The starting design was a 118-residue nanobody set against a bacterial cold-shock domain (CSD) protein, with its three CDR loops and part of its framework lying across the target's β-sheet.

Target sequence: MSDRQTGTVKWFDRVKGYGFIVQAQGPELFVHHKSVNGGHAVKQLIAGQPVSYIAAEGKLGKGMQAEHVEAL

Starting nanobody: QVKLEESGGGLVQAGGSLRLSCAASGRISSIDLMGWFRQTPGKERELVAAIPWSDGGAHYADSVKGRFTISRDNAKSTVYLQMNSLKPEDTAVYYCAAYDDERNSWYWGPGTQVTVSS

The two are predicted to dock like this:
């Protein structure tokens, strides 16, 4: 069972398609547009946007990043 | 594969400065973003600073704004972290990281220790 968490987008570069989320607990969490649920038109986030997500370890290493991200 | 090699860590007195370097080599064409993370024992790695591989502004953790500067030399495939006004709470292993857009994942260097004594 995966735990969904909530947080707030700290910044998101809409041209490059990535940014970071301020989590309620823990360090800032990387988010890439490919991990945002929905179609291409909804895969952009903005600073201050509340989101839900699953924190997961990336395939190449030990760093955590946001997956299954939904704008709230 | 992408290889990242850090250098420049060490022991420094509070208030001092260090400059970290990270050279990237290998298949770097899909790297969108490079940066520095740090980790103390028992904690997750946390963002310190990140800079886009192409045009765009650098991003910093709030705890280091005004003290640290990230920069990039594309000709050398190298990023730097200038760390000024160091504090004991900056003590950590500092990891160079490169985000690979194709794999949606970060490559990591082996890390370099920074120790700030009071």
């Amino acid at each position: 069972m995966s735990d969904r968490q909530t947080g707030t987008v700290k910044w998101f570069d809409r041209v490059k398609g990535y940014g970071f989320i301020v989590q309620a607990q823990g360090p800032e969490l990387f988010v890439h547009h490919k991990s945002v649920n929905g179609g291409h038109a909804v895969k952009q986030l903005i600073a201050g946007q509340p989101v839900s997500y699953i924190a997961a370890e990336g395939k190449l290493g030990k760093g955590m990043q946001a997956e299954h991200v939904e704008a709230l | 594969q992408v290889k990242l090699e850090e250098s420049g860590g060490g022991l420094v007195q509070a208030g001092g400065s260090l400059r970290l370097s990270c050279a990237a080599s290998g298949r770097i064409s899909s790297i969108d973003l490079m940066g520095w993370f740090r980790q103390t024992p028992g904690k997750e790695r946390e963002l310190v600073a990140a800079i886009p591989w192409s045009d765009g502004g650098a991003h910093y953790a709030d705890s280091v704004k005004g003290r640290f500067t990230i920069s990039r030399d594309n000709a050398k495939s190298t990023v730097y972290l200038q760390m000024n006004s160091l504090k004991p709470e900056d003590t950590a292993v500092y990891y160079c990281a490169a985000y690979d857009d194709e794999r949606n994942s970060w490559y990591w260097g082996p890390g370099t220790q920074v120790t700030v004594s009071s």

All structures and changes in binding described here came from computation, and none was measured. Numbering is sequential along each chain and follows no antibody scheme.

The target presented a patch of aromatic side chains. Binder L33 in CDR1 rested on target Y18 and F30, and binder H59 in CDR2 on target W11. From CDR3, Y99 covered target F30 and H32, with W106 also against that phenylalanine, while framework F37 and L47 met target F20. Polar contacts surrounded this patch, linking CDR2 to target K16 and CDR3 to target K34, S35 and Q65.

## Round 1: positions 56 and 59

Two CDR2 swaps, G to V at position 56 and H to F at position 59, were together predicted to diminish binding. F59 still lay against target W11, but V56 lost the glycine's faint touch on target K16. Farther away, binder F37 left target F20, and binder S105 lost its hydrogen bonds to the target backbone. Neither swap could be blamed alone, and the starting design remained the current lead.

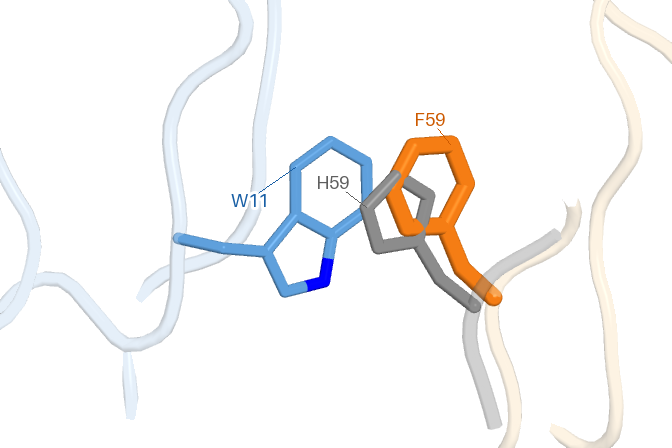
H to F at position 59 beside target W11, with the old side chain in gray, the new one in orange and the target in blue. The close-ups each come from a single predicted structure, whose polar contacts are dashed; some don't hold up in repeat predictions, and the text doesn't count them.

## Round 2: position 106

Swapping W to Y at position 106 in CDR3 was computed to be strongly unfavorable. The tryptophan had stood against target F30, and the variant could not be placed reliably on the target. Tyrosine is also aromatic, but its smaller ring may cover too little of this surface.

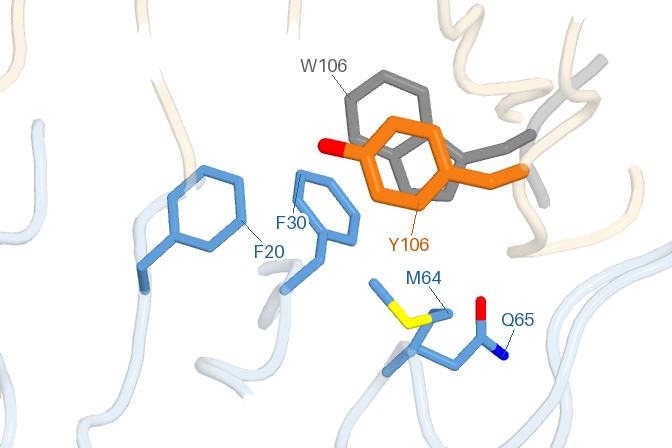
W to Y at position 106, with target F20, F30, M64 and Q65.

## Round 3: positions 103 and 105

In CDR3, R to S at position 103 with S to T at position 105 was expected to make little difference. R103 had only grazed target L60, and S103 found no stable partner. T105 gave up the serine's hydrogen bonds to the backbone of target K59 and L60, suggesting that this grip on the loop mattered little. Neither swap was kept.

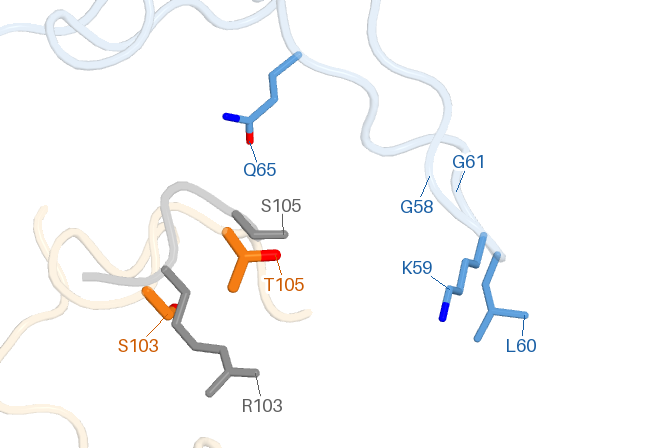
R to S at position 103 and S to T at position 105, near target K59, L60 and Q65.

## Round 4: position 105

The single swap S to D at position 105 was computed to be neutral and was set aside. Like threonine, aspartate let go of target K59 and L60 and merely brushed target Q65, again implying that the serine's contacts were dispensable.

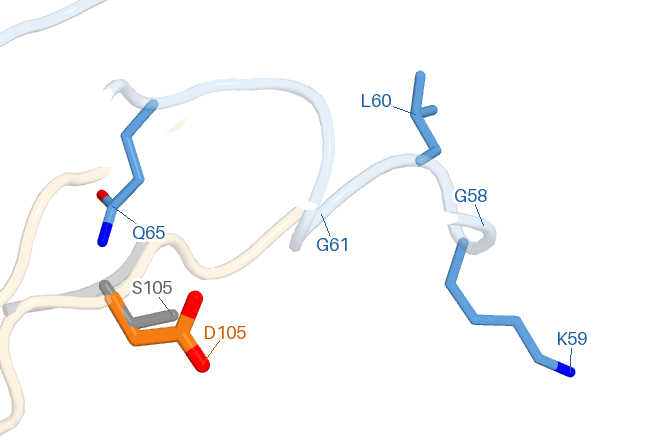
S to D at position 105, with target G58 to G61 and Q65.

## Round 5: position 99

Changing Y to H at position 99 in CDR3 was predicted to boost binding, and the variant became the current lead. Histidine kept the tyrosine's contacts with target F30 and H32. Around it, binder D32 settled against target Y18 and binder N104 against target H32, although binder S54 and S105 lost hydrogen bonds. The smaller ring may have let neighboring residues sit closer to the aromatic patch.

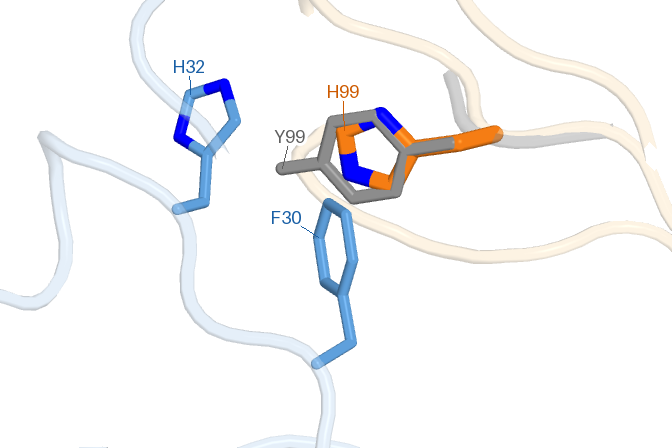
Y to H at position 99, against target F30 and H32.

## Round 6: position 102

E to D at position 102 in CDR3 left predicted binding about the same. Glutamate had scarcely reached target K34, whereas the aspartate variant formed a backbone hydrogen bond with it. The swap conserved the charge, and such a bond need not depend on side-chain length. E102 stayed.

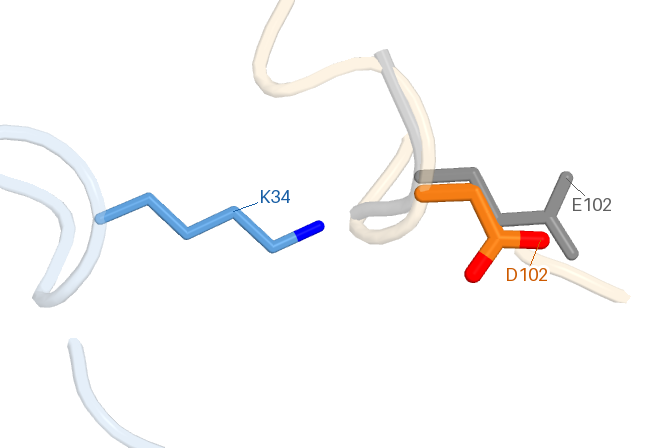
E to D at position 102, next to target K34.

## Round 7: positions 52 and 104

P to M at position 52 in CDR2, combined with N to R at position 104 in CDR3, was expected to hurt badly. In the current lead, P52 leaned on target K16, and N104 lay on target H32 while hydrogen bonding to target S35 and Q65. No trustworthy arrangement emerged for the variant. A long, charged arginine might fit poorly in the asparagine's polar niche, but methionine could also have been responsible.

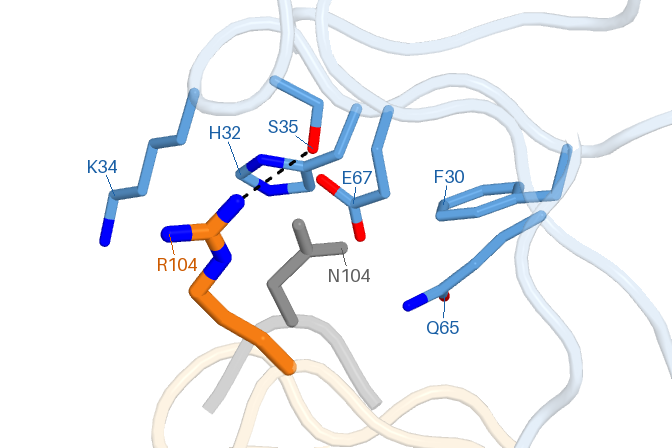
N to R at position 104, among target H32, K34, S35 and Q65.

## Round 8: position 106

The swap W to G at position 106 was predicted to diminish binding sharply. It removed the entire side chain that had met target F30, and the binding geometry became uncertain. Lost nonpolar surface and a more flexible CDR3 were both plausible causes.

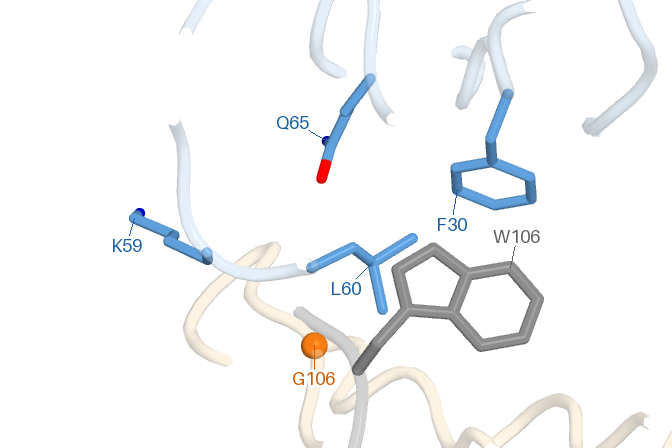
W to G at position 106, with target F30, K59, L60 and Q65.

## Round 9: position 106

W to Y at position 106, now in a design carrying H99, was computed to be highly unfavorable. As in round 2, replacing the indole on target F30 left no dependable model of the complex. The change at position 99 had apparently not eased the need for tryptophan.

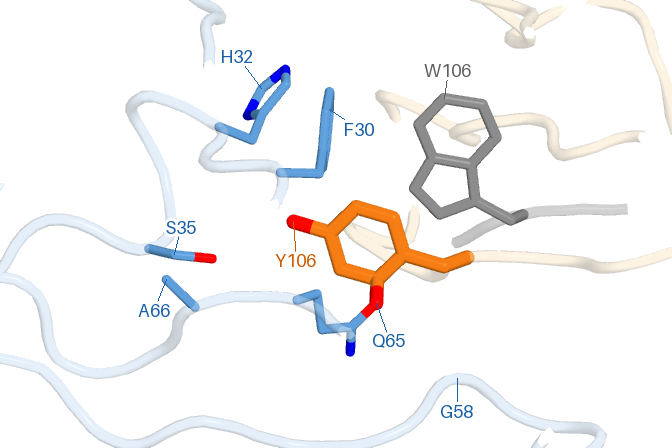
W to Y at position 106, with target F30, H32, S35 and Q65.

## Round 10: positions 101 and 106

Pairing D to N at position 101 with W to V at position 106 was expected to hurt severely. These CDR3 residues had supplied a hydrogen bond to target H32 and packing against target F30, respectively, and the variant's placement was unresolved. Given earlier rounds, losing tryptophan was probably enough, so the effect of asparagine remained unknown.

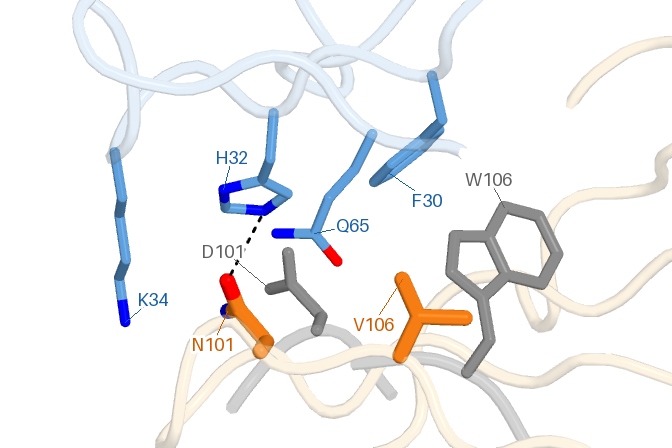
D to N at position 101 and W to V at position 106, near target F30, H32, K34 and Q65.

## Round 11: position 107

Y to S at position 107, at the end of CDR3, was predicted to leave binding essentially unchanged. The tyrosine only skimmed target K59, and serine made no lasting contact. Binder N104 lost a backbone hydrogen bond to target Q65 at no evident cost. Unlike its tryptophan neighbor, this ring seemed peripheral, though it stayed in the current lead.

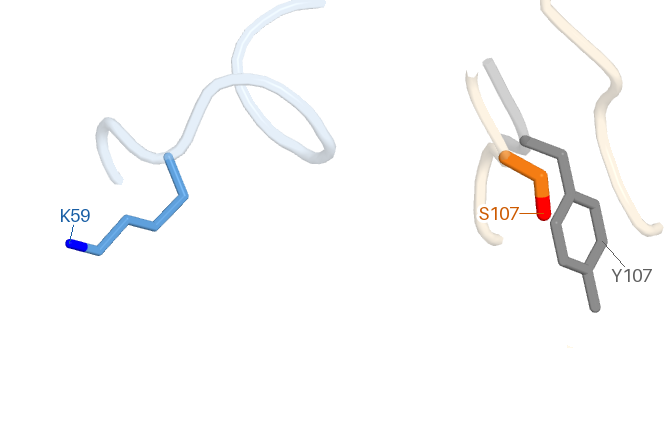
Y to S at position 107, near target K59.

## Round 12: positions 55 and 107

D to F at position 55 in CDR2 and Y to N at position 107 were jointly computed to be neutral, and neither was adopted. F55 preserved the backbone hydrogen bond to target K16, which may explain why so different a side chain was tolerated. N107, like serine before it, had no consistent partner.

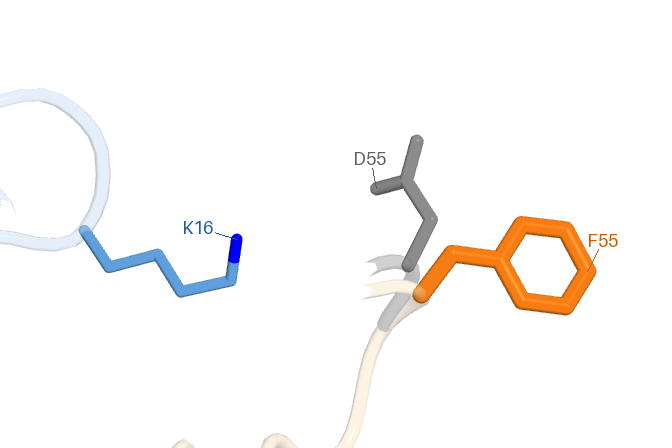
D to F at position 55, beside target K16.

## Round 13: position 101

Swapping D to Y at position 101 was expected to hurt. The aspartate's hydrogen bond to target H32 disappeared, leaving tyrosine with a backbone hydrogen bond to target K34. A small acidic group probably suited this spot, beside a histidine and a lysine, better than a bulky neutral ring.

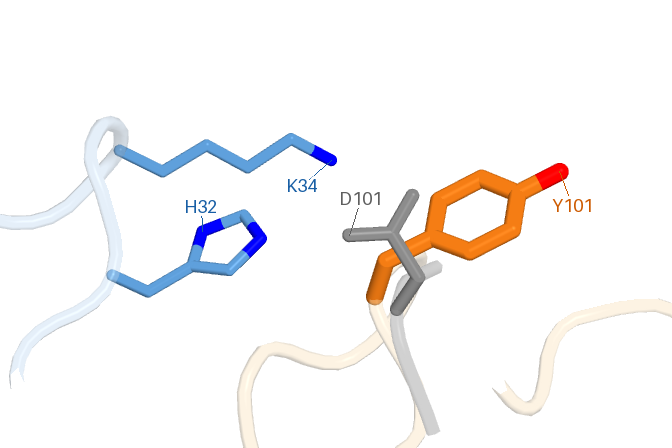
D to Y at position 101, with target H32 and K34.

## Round 14: positions 33 and 106

L to E at position 33 in CDR1, together with W to Y at position 106, was predicted to diminish binding greatly. Both original residues had touched target F30, with the leucine also on target Y18, and the variant had no well-defined binding mode. Burying a carboxylate against those rings would likely be costly, but the tyrosine swap had already been very damaging alone.

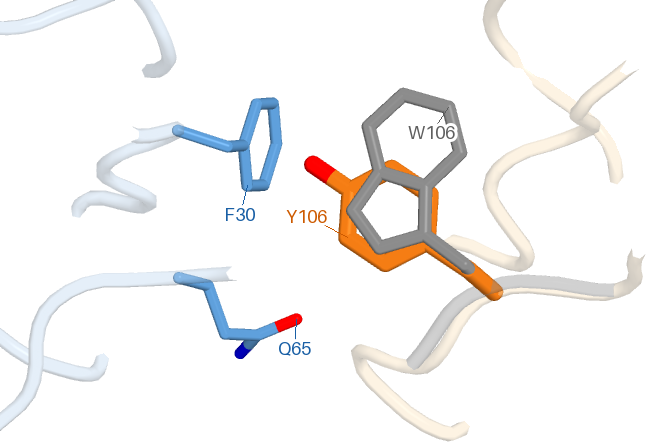
W to Y at position 106 near target F30 and Q65, with the variant laid onto the earlier design's pose.

## Round 15: position 33

L to P at position 33 was computed to be favorable, and it joined H99 in the current lead. Proline sat on target Y18 and F30 as leucine had. Binder D32 exchanged its backbone hydrogen bond to target Y18 for a side-chain one, and binder H59 gained packing against target K10 and F20, while binder Y60 lost its backbone bond to that lysine. Compact and nonpolar, proline may have stiffened CDR1 in a shape that fitted the sheet.

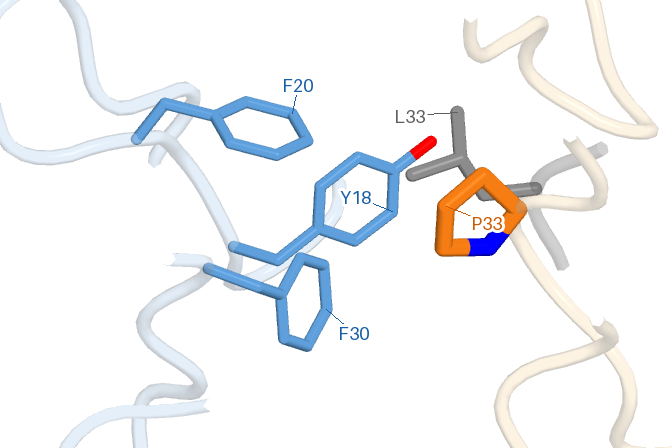
L to P at position 33, with target Y18, F20 and F30.

## Round 16: positions 33 and 52

Reverting P to L at position 33 while swapping P to M at position 52 was computed to be strongly unfavorable. L33 still met target Y18 and F30, and M52 reached target Y18 as well as K16. However, binder D32 lost its hydrogen bond to that tyrosine, and framework E46 parted from target P27. Binder D55 traded its backbone bond to target K16 for a salt bridge, and binder W106 gained a hydrogen bond to target Q65, evidently without making up the loss. The reversion presumably surrendered the previous gain, and methionine may have added crowding near target Y18.

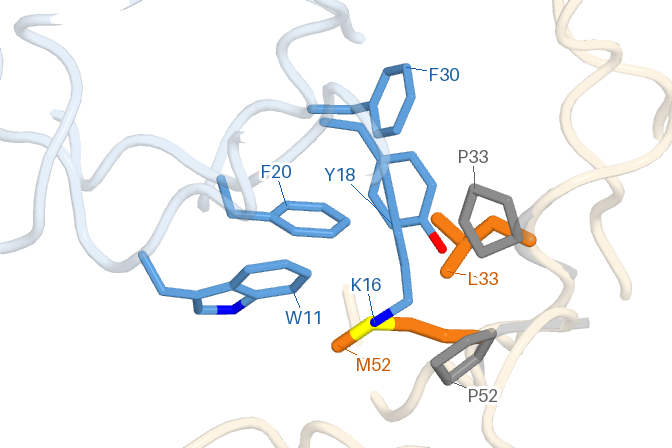
P to L at position 33 and P to M at position 52, with target K16, Y18 and F30.

## Round 17: position 102

With P33 in place, E to D at position 102 was expected neither to help nor to hurt. Either acid gave a backbone hydrogen bond with target K34, so side-chain length again seemed unimportant. The current lead kept its glutamate.

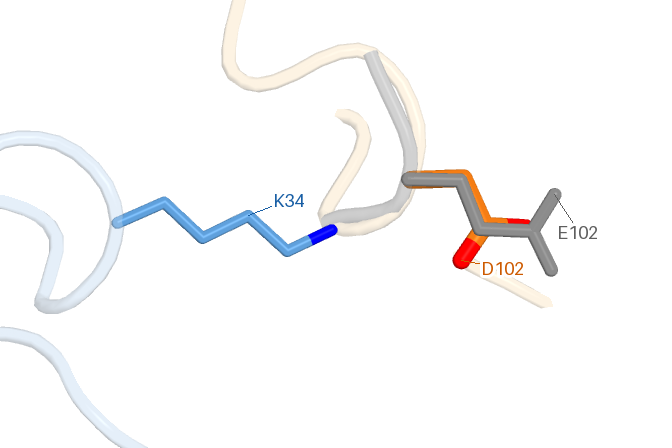
E to D at position 102, alongside target K34.

## Round 18: positions 52 and 105

P to S at position 52 and S to D at position 105 were together predicted to boost binding, and both were carried forward. S52 stayed against target K16, while binder D55 formed a salt bridge with that lysine in place of its backbone hydrogen bond. Where S105 had hardly touched target Q65, D105 lay against target K62, which also gained a backbone hydrogen bond with binder N104. Placing acids beside lysines at both edges of the site may have helped. Aspartate at position 105 had been neutral in round 4, but in a different background, so the credit could not be assigned to either swap.

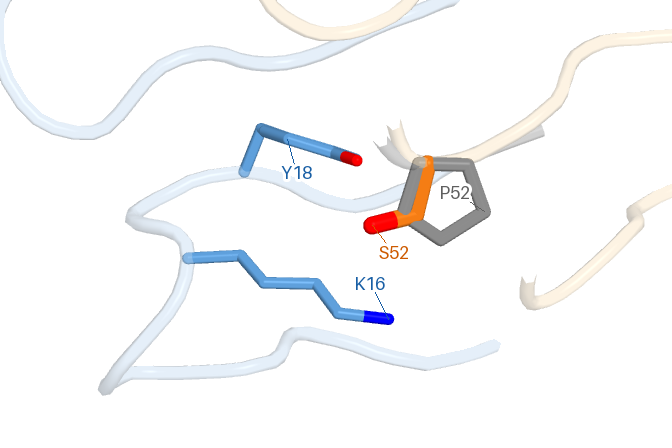
P to S at position 52, with target K16 and Y18.

## The final design and what the target favors

The best design overall came from round 18: QVKLEESGGGLVQAGGSLRLSCAASGRISSIDPMGWFRQTPGKERELVAAISWSDGGAHYADSVKGRFTISRDNAKSTVYLQMNSLKPEDTAVYYCAAHDDERNDWYWGPGTQVTVSS

It carried P33, S52, H99 and D105, and was predicted to bind far better than the starting nanobody, with a confidently modelled interface.

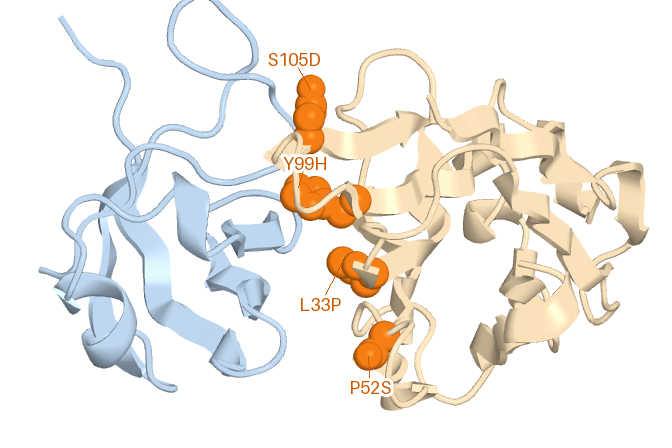
The whole final complex, with the target in pale blue, the binder in pale orange and the side chains that differ from the start as orange spheres.

The predictions favored close, complementary coverage of the target's aromatic patch. Binder W106, which ended up against target F30 and M64, appeared especially important, since every variant lacking it fared far worse. Nearby, compact rings were preferred: histidine at position 99 over target F30 and H32, and proline at position 33 over target Y18 and F30. Binder H59 extended the coverage to target K10, W11 and F20 and hydrogen bonded to target W11 and E28. Framework L47 met target F20, and framework F37, R45 and W108 gathered around target M64, although these positions were never varied.

At the rim, the predictions favored small polar or acidic side chains: binder D101 at target H32, binder N104 at target S35 and Q65, and the pair S52 and D105 beside target K16 and K62. Binder positions 55, 102, 103 and 107 tolerated the swaps tried. The clearest things to avoid were replacing W106, even with tyrosine, and putting a bulky ring at position 101. Glutamate at 33, methionine at 52, valine at 56, phenylalanine at 59 and arginine at 104 also appeared only in designs with weaker predicted binding, but none of them was tested alone.